Nanobody design against a ferredoxin family protein from Candidatus Hydrogenedentes

Target sequence: MAKVSAPSRDGLKGTVAAILIDSGRCKGCGLCVESCPRNLIGMSDSLNAGGYHPACLRESAGCTGCAQCAMVCPDVAIEVVRGEAGDQLWK

Starting nanobody, numbered sequentially like the target: QVQLQESGGGLVEAGGSLRLSCLGSGLFGSLLLNGWFRQAPGKEREFVASIWTRGSRINYADSVKGRFTISRDNAKNTVYLQMSSLKPEDTAVYYCAGKDSFRREVWGQGTQVTVSS

All structures and binding effects described here were computed, not measured.

1. R57->E/S101->F decreased predicted affinity relative to the starting nanobody, the initial baseline. R57 in CDR2 had formed a salt bridge with target D87, and S101 in CDR3 had hydrogen-bonded to the backbone of target I21 and L57. The mutant could not be placed reliably, so charge repulsion and crowding were only plausible causes.

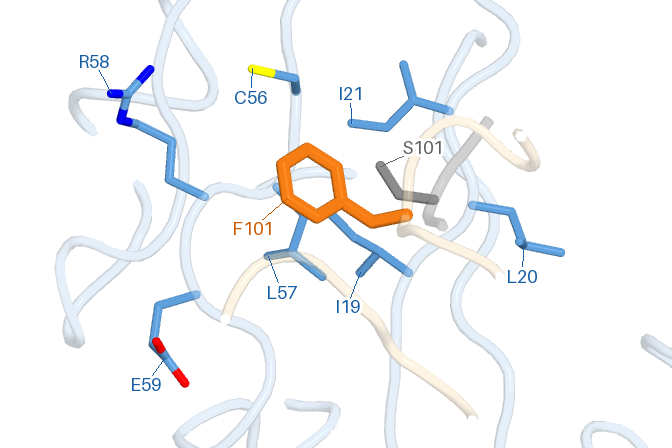
S101->F overlaid on the baseline pose near target I21 and L57, with the old side chain gray, the new one orange and target residues blue. Dashes in these pictures mark polar contacts in a single prediction; some don't hold up in repeat predictions, and the text doesn't count them.

2. N59->Y was predicted to be deleterious. This CDR2 asparagine had only grazed target D87, yet the mutant gave no trustworthy complex. An aromatic ring may have been too bulky there.

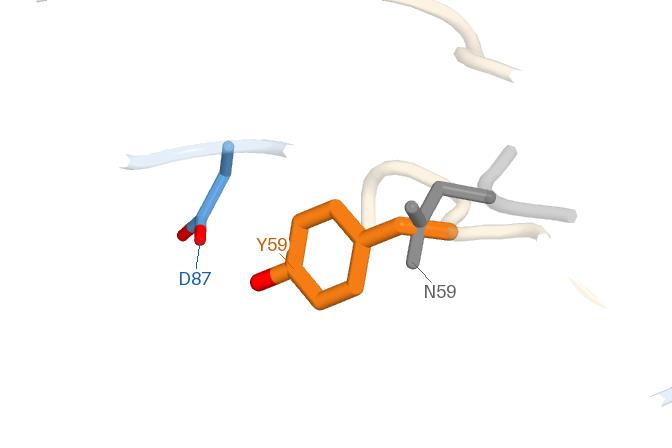
N59->Y beside target D87.

3. L32->V/K99->M was predicted to boost binding greatly and became the baseline. V32 in CDR1 kept the contact with target A18. In CDR3, M99 gave up the lysine's hydrogen bond to the backbone of target L89 but still lay against L89 and W90, while binder S30 gained a hydrogen bond to target S60. Methionine may have suited this hydrophobic patch by sparing it a charge, although neither substitution was tested alone.

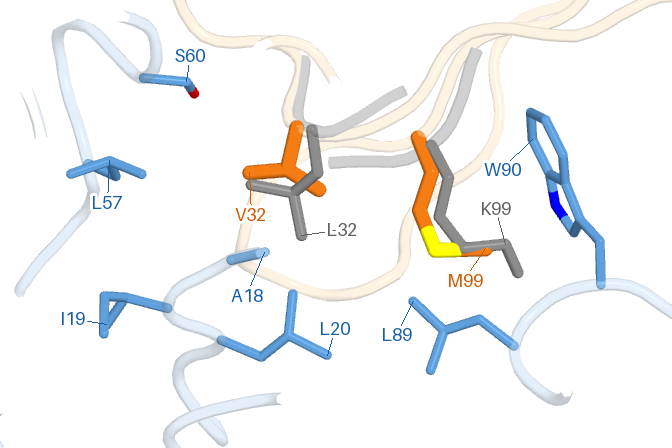
L32->V/K99->M with target A18, L89 and W90.

4. Predicted affinity increased with F102->Y, which was carried forward. The CDR3 ring retained its contacts with target I21, S23, A55 and C56 and added hydrogen bonds to the backbone of target P54 and A55. The hydroxyl probably supplied a polar anchor at no cost to packing.

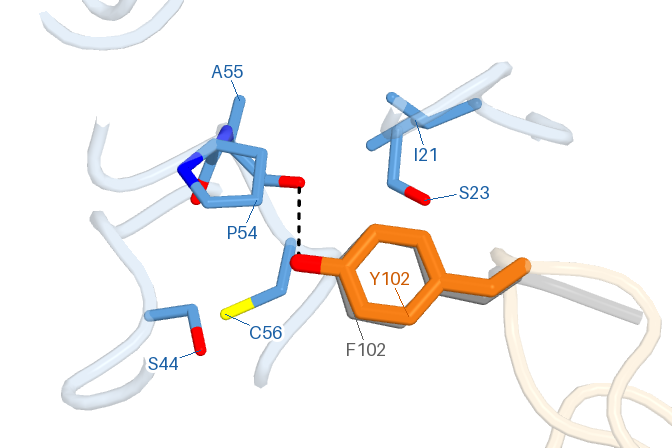
F102->Y among target I21, S23, P54, A55 and C56.

5. S50->N/G98->P came out far behind in the prediction. S50 in CDR2 and G98 in CDR3 had both sat at the fringe of target W90, and the mutant had no dependable pose. Larger residues may not have fitted there, and proline may also have strained the loop.

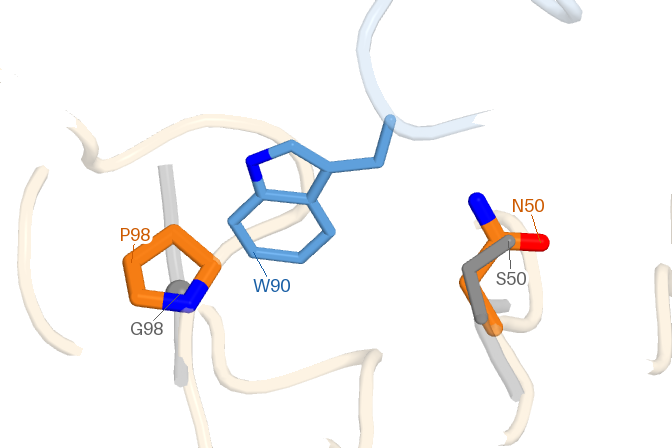
S50->N/G98->P overlaid on the baseline pose near target W90.

6. L33->F/T53->Y was far inferior by the score. F33 in CDR1 extended its reach from target W90 to G86 and L89, and Y53 in CDR2 kept the threonine's contacts with target S60 and A61. However, binder W52 lost target L89, and binder S30 lost its hydrogen bond to target S60. The added bulk may have displaced these neighbors.

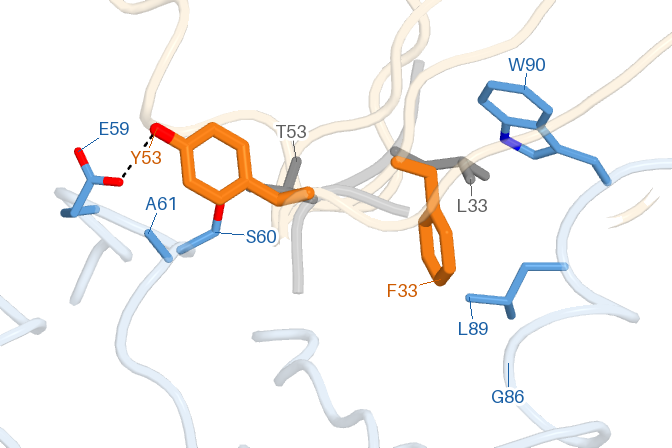
L33->F/T53->Y with target S60, A61, G86, L89 and W90.

7. G55->N was predicted to be neutral and was not kept. The CDR2 glycine had skimmed target G14, T15 and V16, and asparagine added a hydrogen bond to the V16 backbone. Binder W52 meanwhile lost target V16 and V81, which may have helped cancel the gain.

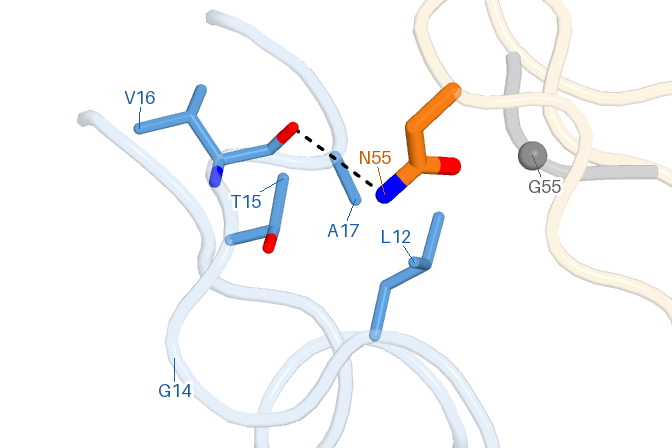
G55->N near target G14, T15 and V16.

8. L33->F/Y102->D was predicted to diminish binding. D102 hydrogen-bonded to target S23 but abandoned the ring's contacts with target I21, A55 and C56, and it brought a negative charge close to target D22. F33 again spread over more of the target while binder W52 lost target L89. Either substitution could have contributed.

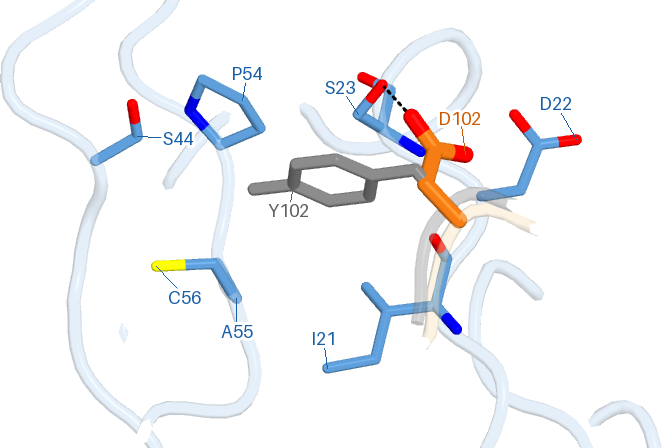
Y102->D near target I21, D22, S23 and A55.

9. Predicted affinity fell sharply with L33->F/G55->P. F33 touched only target W90, as leucine had, and P55 settled against target T15 and V16. Binder S30 and E105 lost their hydrogen bonds to target S60 and W90, respectively. Proline may have constrained CDR2, but phenylalanine at 33 was a recurring suspect.

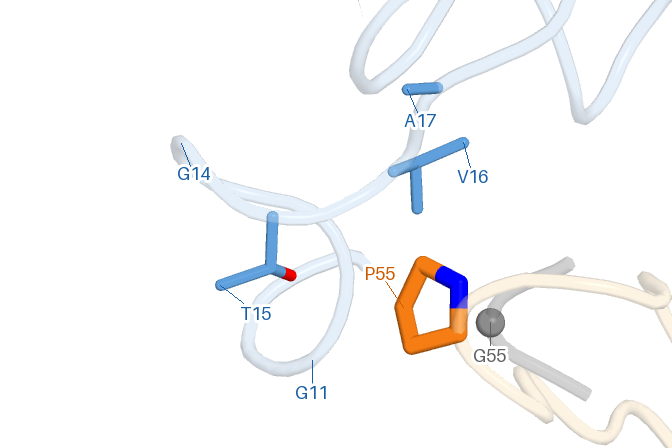
G55->P beside target T15 and V16.

10. L33->I/M99->Y was predicted to be strongly deleterious. Both original residues had rested against target W90, and M99 also against target L89. No credible complex emerged. A branched isoleucine and a rigid ring may have fitted this patch poorly, which suggested that shape mattered as well as hydrophobicity.

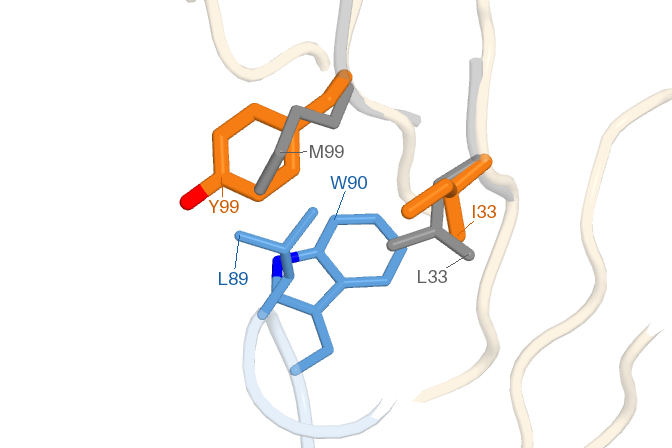
L33->I/M99->Y overlaid on the baseline pose near target L89 and W90.

11. S101->N came out behind in the prediction. Asparagine preserved the hydrogen bonds to the backbone of target I21 and L57 and added contact with target C56. Binder S30, however, lost its hold on target R58 and S60. The local contacts did not explain the decline, though a larger side chain may have nudged CDR1 aside.

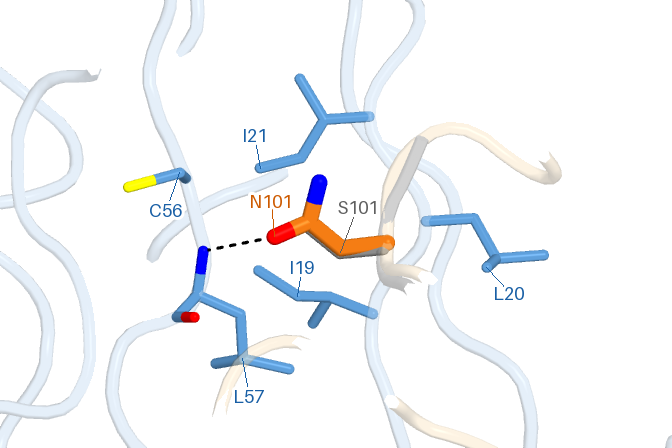
S101->N with target I21, C56 and L57.

12. L33->R/R103->Y lowered predicted affinity considerably, and the binding mode was left uncertain. L33 had contacted target W90, while R103 in CDR3 had lain against target L20 and formed a salt bridge with target E79. Putting a charge on the hydrophobic patch and removing an ion pair were both plausible costs.

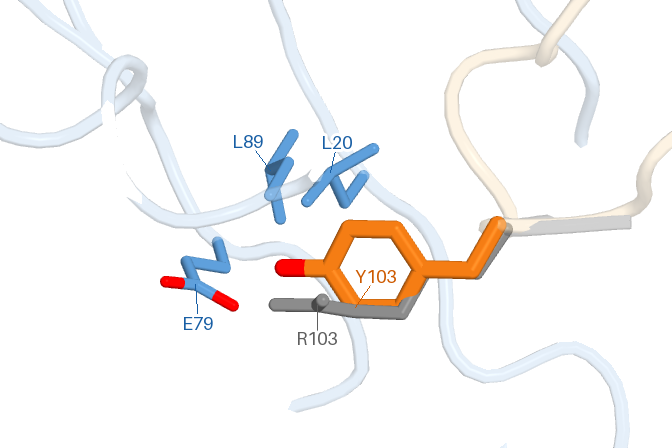
R103->Y overlaid on the baseline pose near target L20 and E79.

13. R54->A/E105->K was superior by the score and became the baseline. In CDR2, A54 surrendered the arginine's hydrogen bonds to the backbone of target A61 and C63 but nestled against A17, A61 and C63. Binder S56 gained hydrogen bonds to the target T15 backbone, suggesting that the smaller residue let the loop settle closer. In CDR3, E105 had hydrogen-bonded to target W90, whereas K105 bonded to its backbone and also packed against it. The benefit could not be assigned to either substitution.

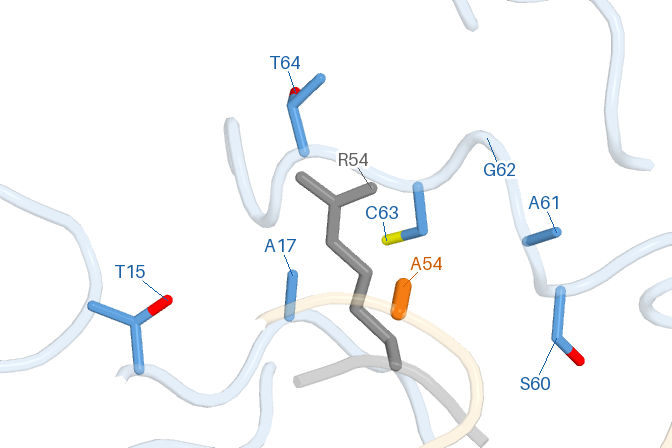
R54->A near target T15, A17, A61 and C63.

14. A97->G/G98->D was predicted to diminish binding severely. Removing the methyl group at CDR3 position 97 weakened contact with target W90, and D98, like glycine, hardly reached it. Binder G29 and S30 also lost their hydrogen bonds to target S60, so a disturbance at the base of CDR3 may have spread to CDR1.

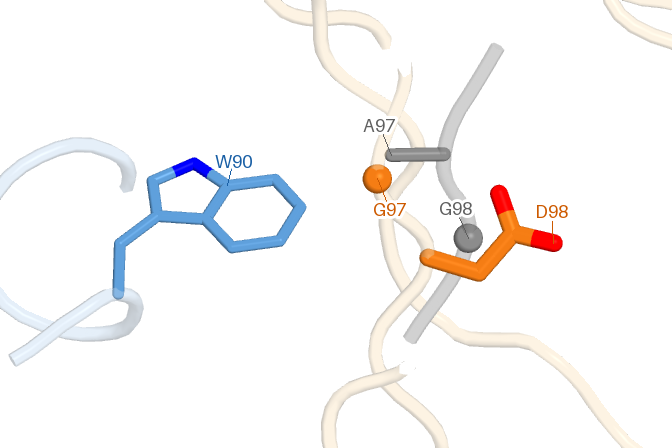
A97->G/G98->D beside target W90.

15. T53->S/N59->D was inferior by the score. Without the threonine's methyl group, S53 only brushed target S60 and A61. N59 had by now formed a hydrogen bond with target D87, which D59 exchanged for contact with target A85 and a bond to the G86 backbone. Thinner packing and an acid near D87 could each have hurt.

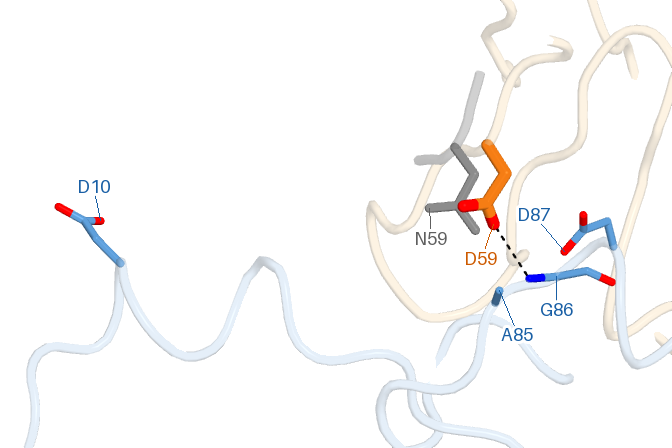
N59->D near target A85, G86 and D87.

16. G98->R/Y102->A came out well behind in the prediction, without a reliable pose. Alanine removed the ring that had covered target I21, S23, A55 and C56, along with its hydrogen bond to the A55 backbone. Arginine also put a large, charged side chain where glycine had bordered target W90. Their separate effects remained unknown.

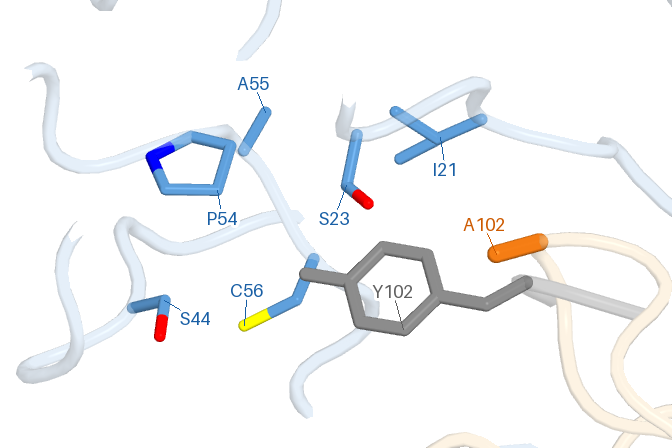
Y102->A near target I21, S23, A55 and C56.

17. R57->V decreased predicted affinity. Valine still touched target T15 and V16 but lost the contact with G14, the backbone hydrogen bond with T15 and the salt bridge with D87. Binder S56 also lost its bonds to target T15. The long, positive side chain thus appeared to hold this stretch of CDR2 in place.

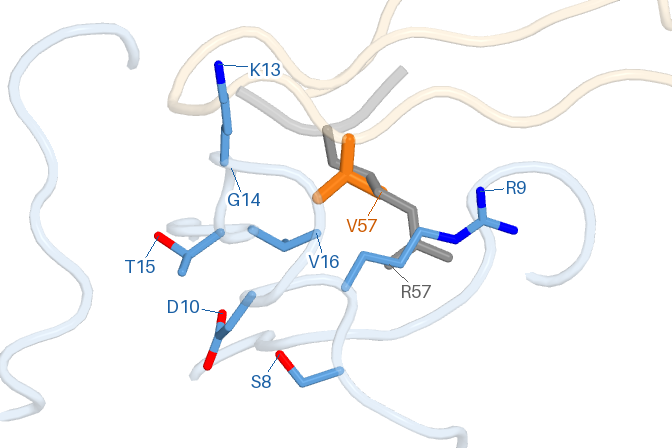
R57->V beside target G14, T15 and V16.

18. L31->F/A54->V was predicted to be highly deleterious. F31 in CDR1 kept the backbone hydrogen bond to target S60. V54 retained target A61 but lost A17 and C63, and binder T53 no longer packed against target S60 and A61, though it gained a hydrogen bond to S60. Branched valine may have fitted worse than alanine or flexible arginine, but F31 could not be excluded.

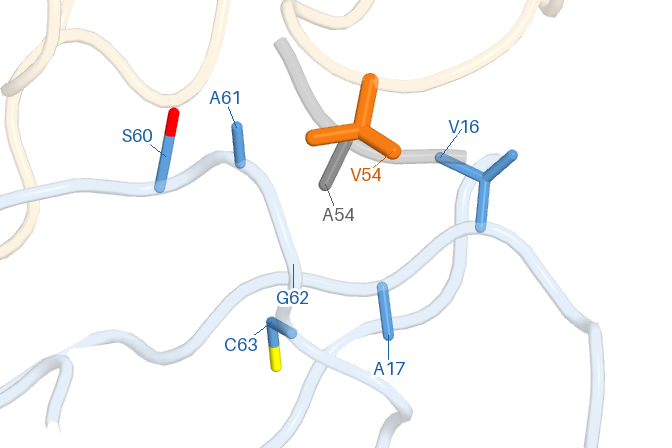
A54->V near target A17, A61 and C63.

19. I58->T left predicted affinity essentially unchanged and was not kept. Both residues at this CDR2 position made only glancing contact with target K13, so side-chain polarity probably mattered little there.

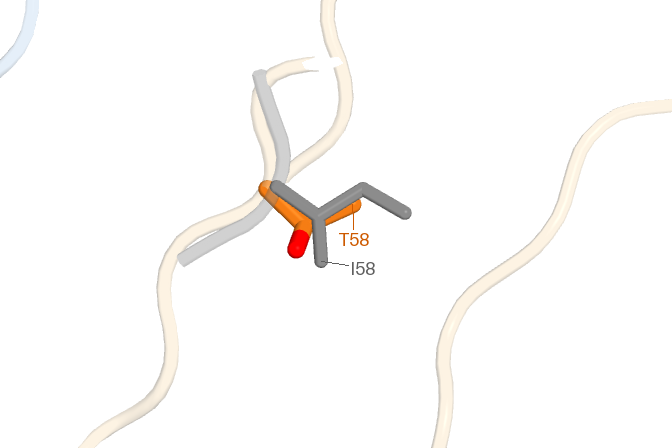
I58->T, with no target residue close enough to be drawn.

The best design was mutant 13, which carried L32->V/R54->A/K99->M/F102->Y/E105->K. It was far superior to the starting nanobody by the score, and its interface was predicted with confidence.

Final sequence: QVQLQESGGGLVEAGGSLRLSCLGSGLFGSLVLNGWFRQAPGKEREFVASIWTAGSRINYADSVKGRFTISRDNAKNTVYLQMSSLKPEDTAVYYCAGMDSYRRKVWGQGTQVTVSS

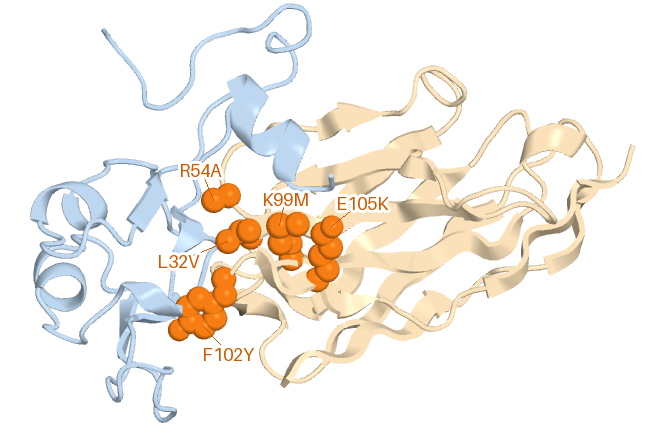
The final complex, with the target pale blue, the binder pale orange and side chains that differ from the start as orange spheres.

The predictions favored a close, largely hydrophobic fit around target L89 and W90, supplied by binder L33, F37, S50, W52, A97, M99 and K105. Binder V32 and W52 also covered target A18. In CDR3, the clearest single gain came from tyrosine at 102, with its ring against target I21, S23, A55 and C56 and a hydrogen bond to the A55 backbone. A small serine was preferred beside it at 101.

The favored polar contacts were binder R57 and N59 with target D87, and binder R103 with target E79, although R103 was never changed alone. Backbone hydrogen bonds tied binder residues 29 to 31 to target S60, S56 and R57 to target T15, and S101 to target I21. The best design faced target A61 with compact T53 and A54, while binder positions 55 and 58 tolerated asparagine and threonine.

The predictions argued against replacing binder L33 or G98, enlarging S101, removing the ring at 102, or placing acids near target D22 and D87, though most of this evidence came from paired substitutions. Extra contacts from a larger side chain often failed to improve predicted binding, particularly when the hydrogen bond from binder S30 to target S60 was lost.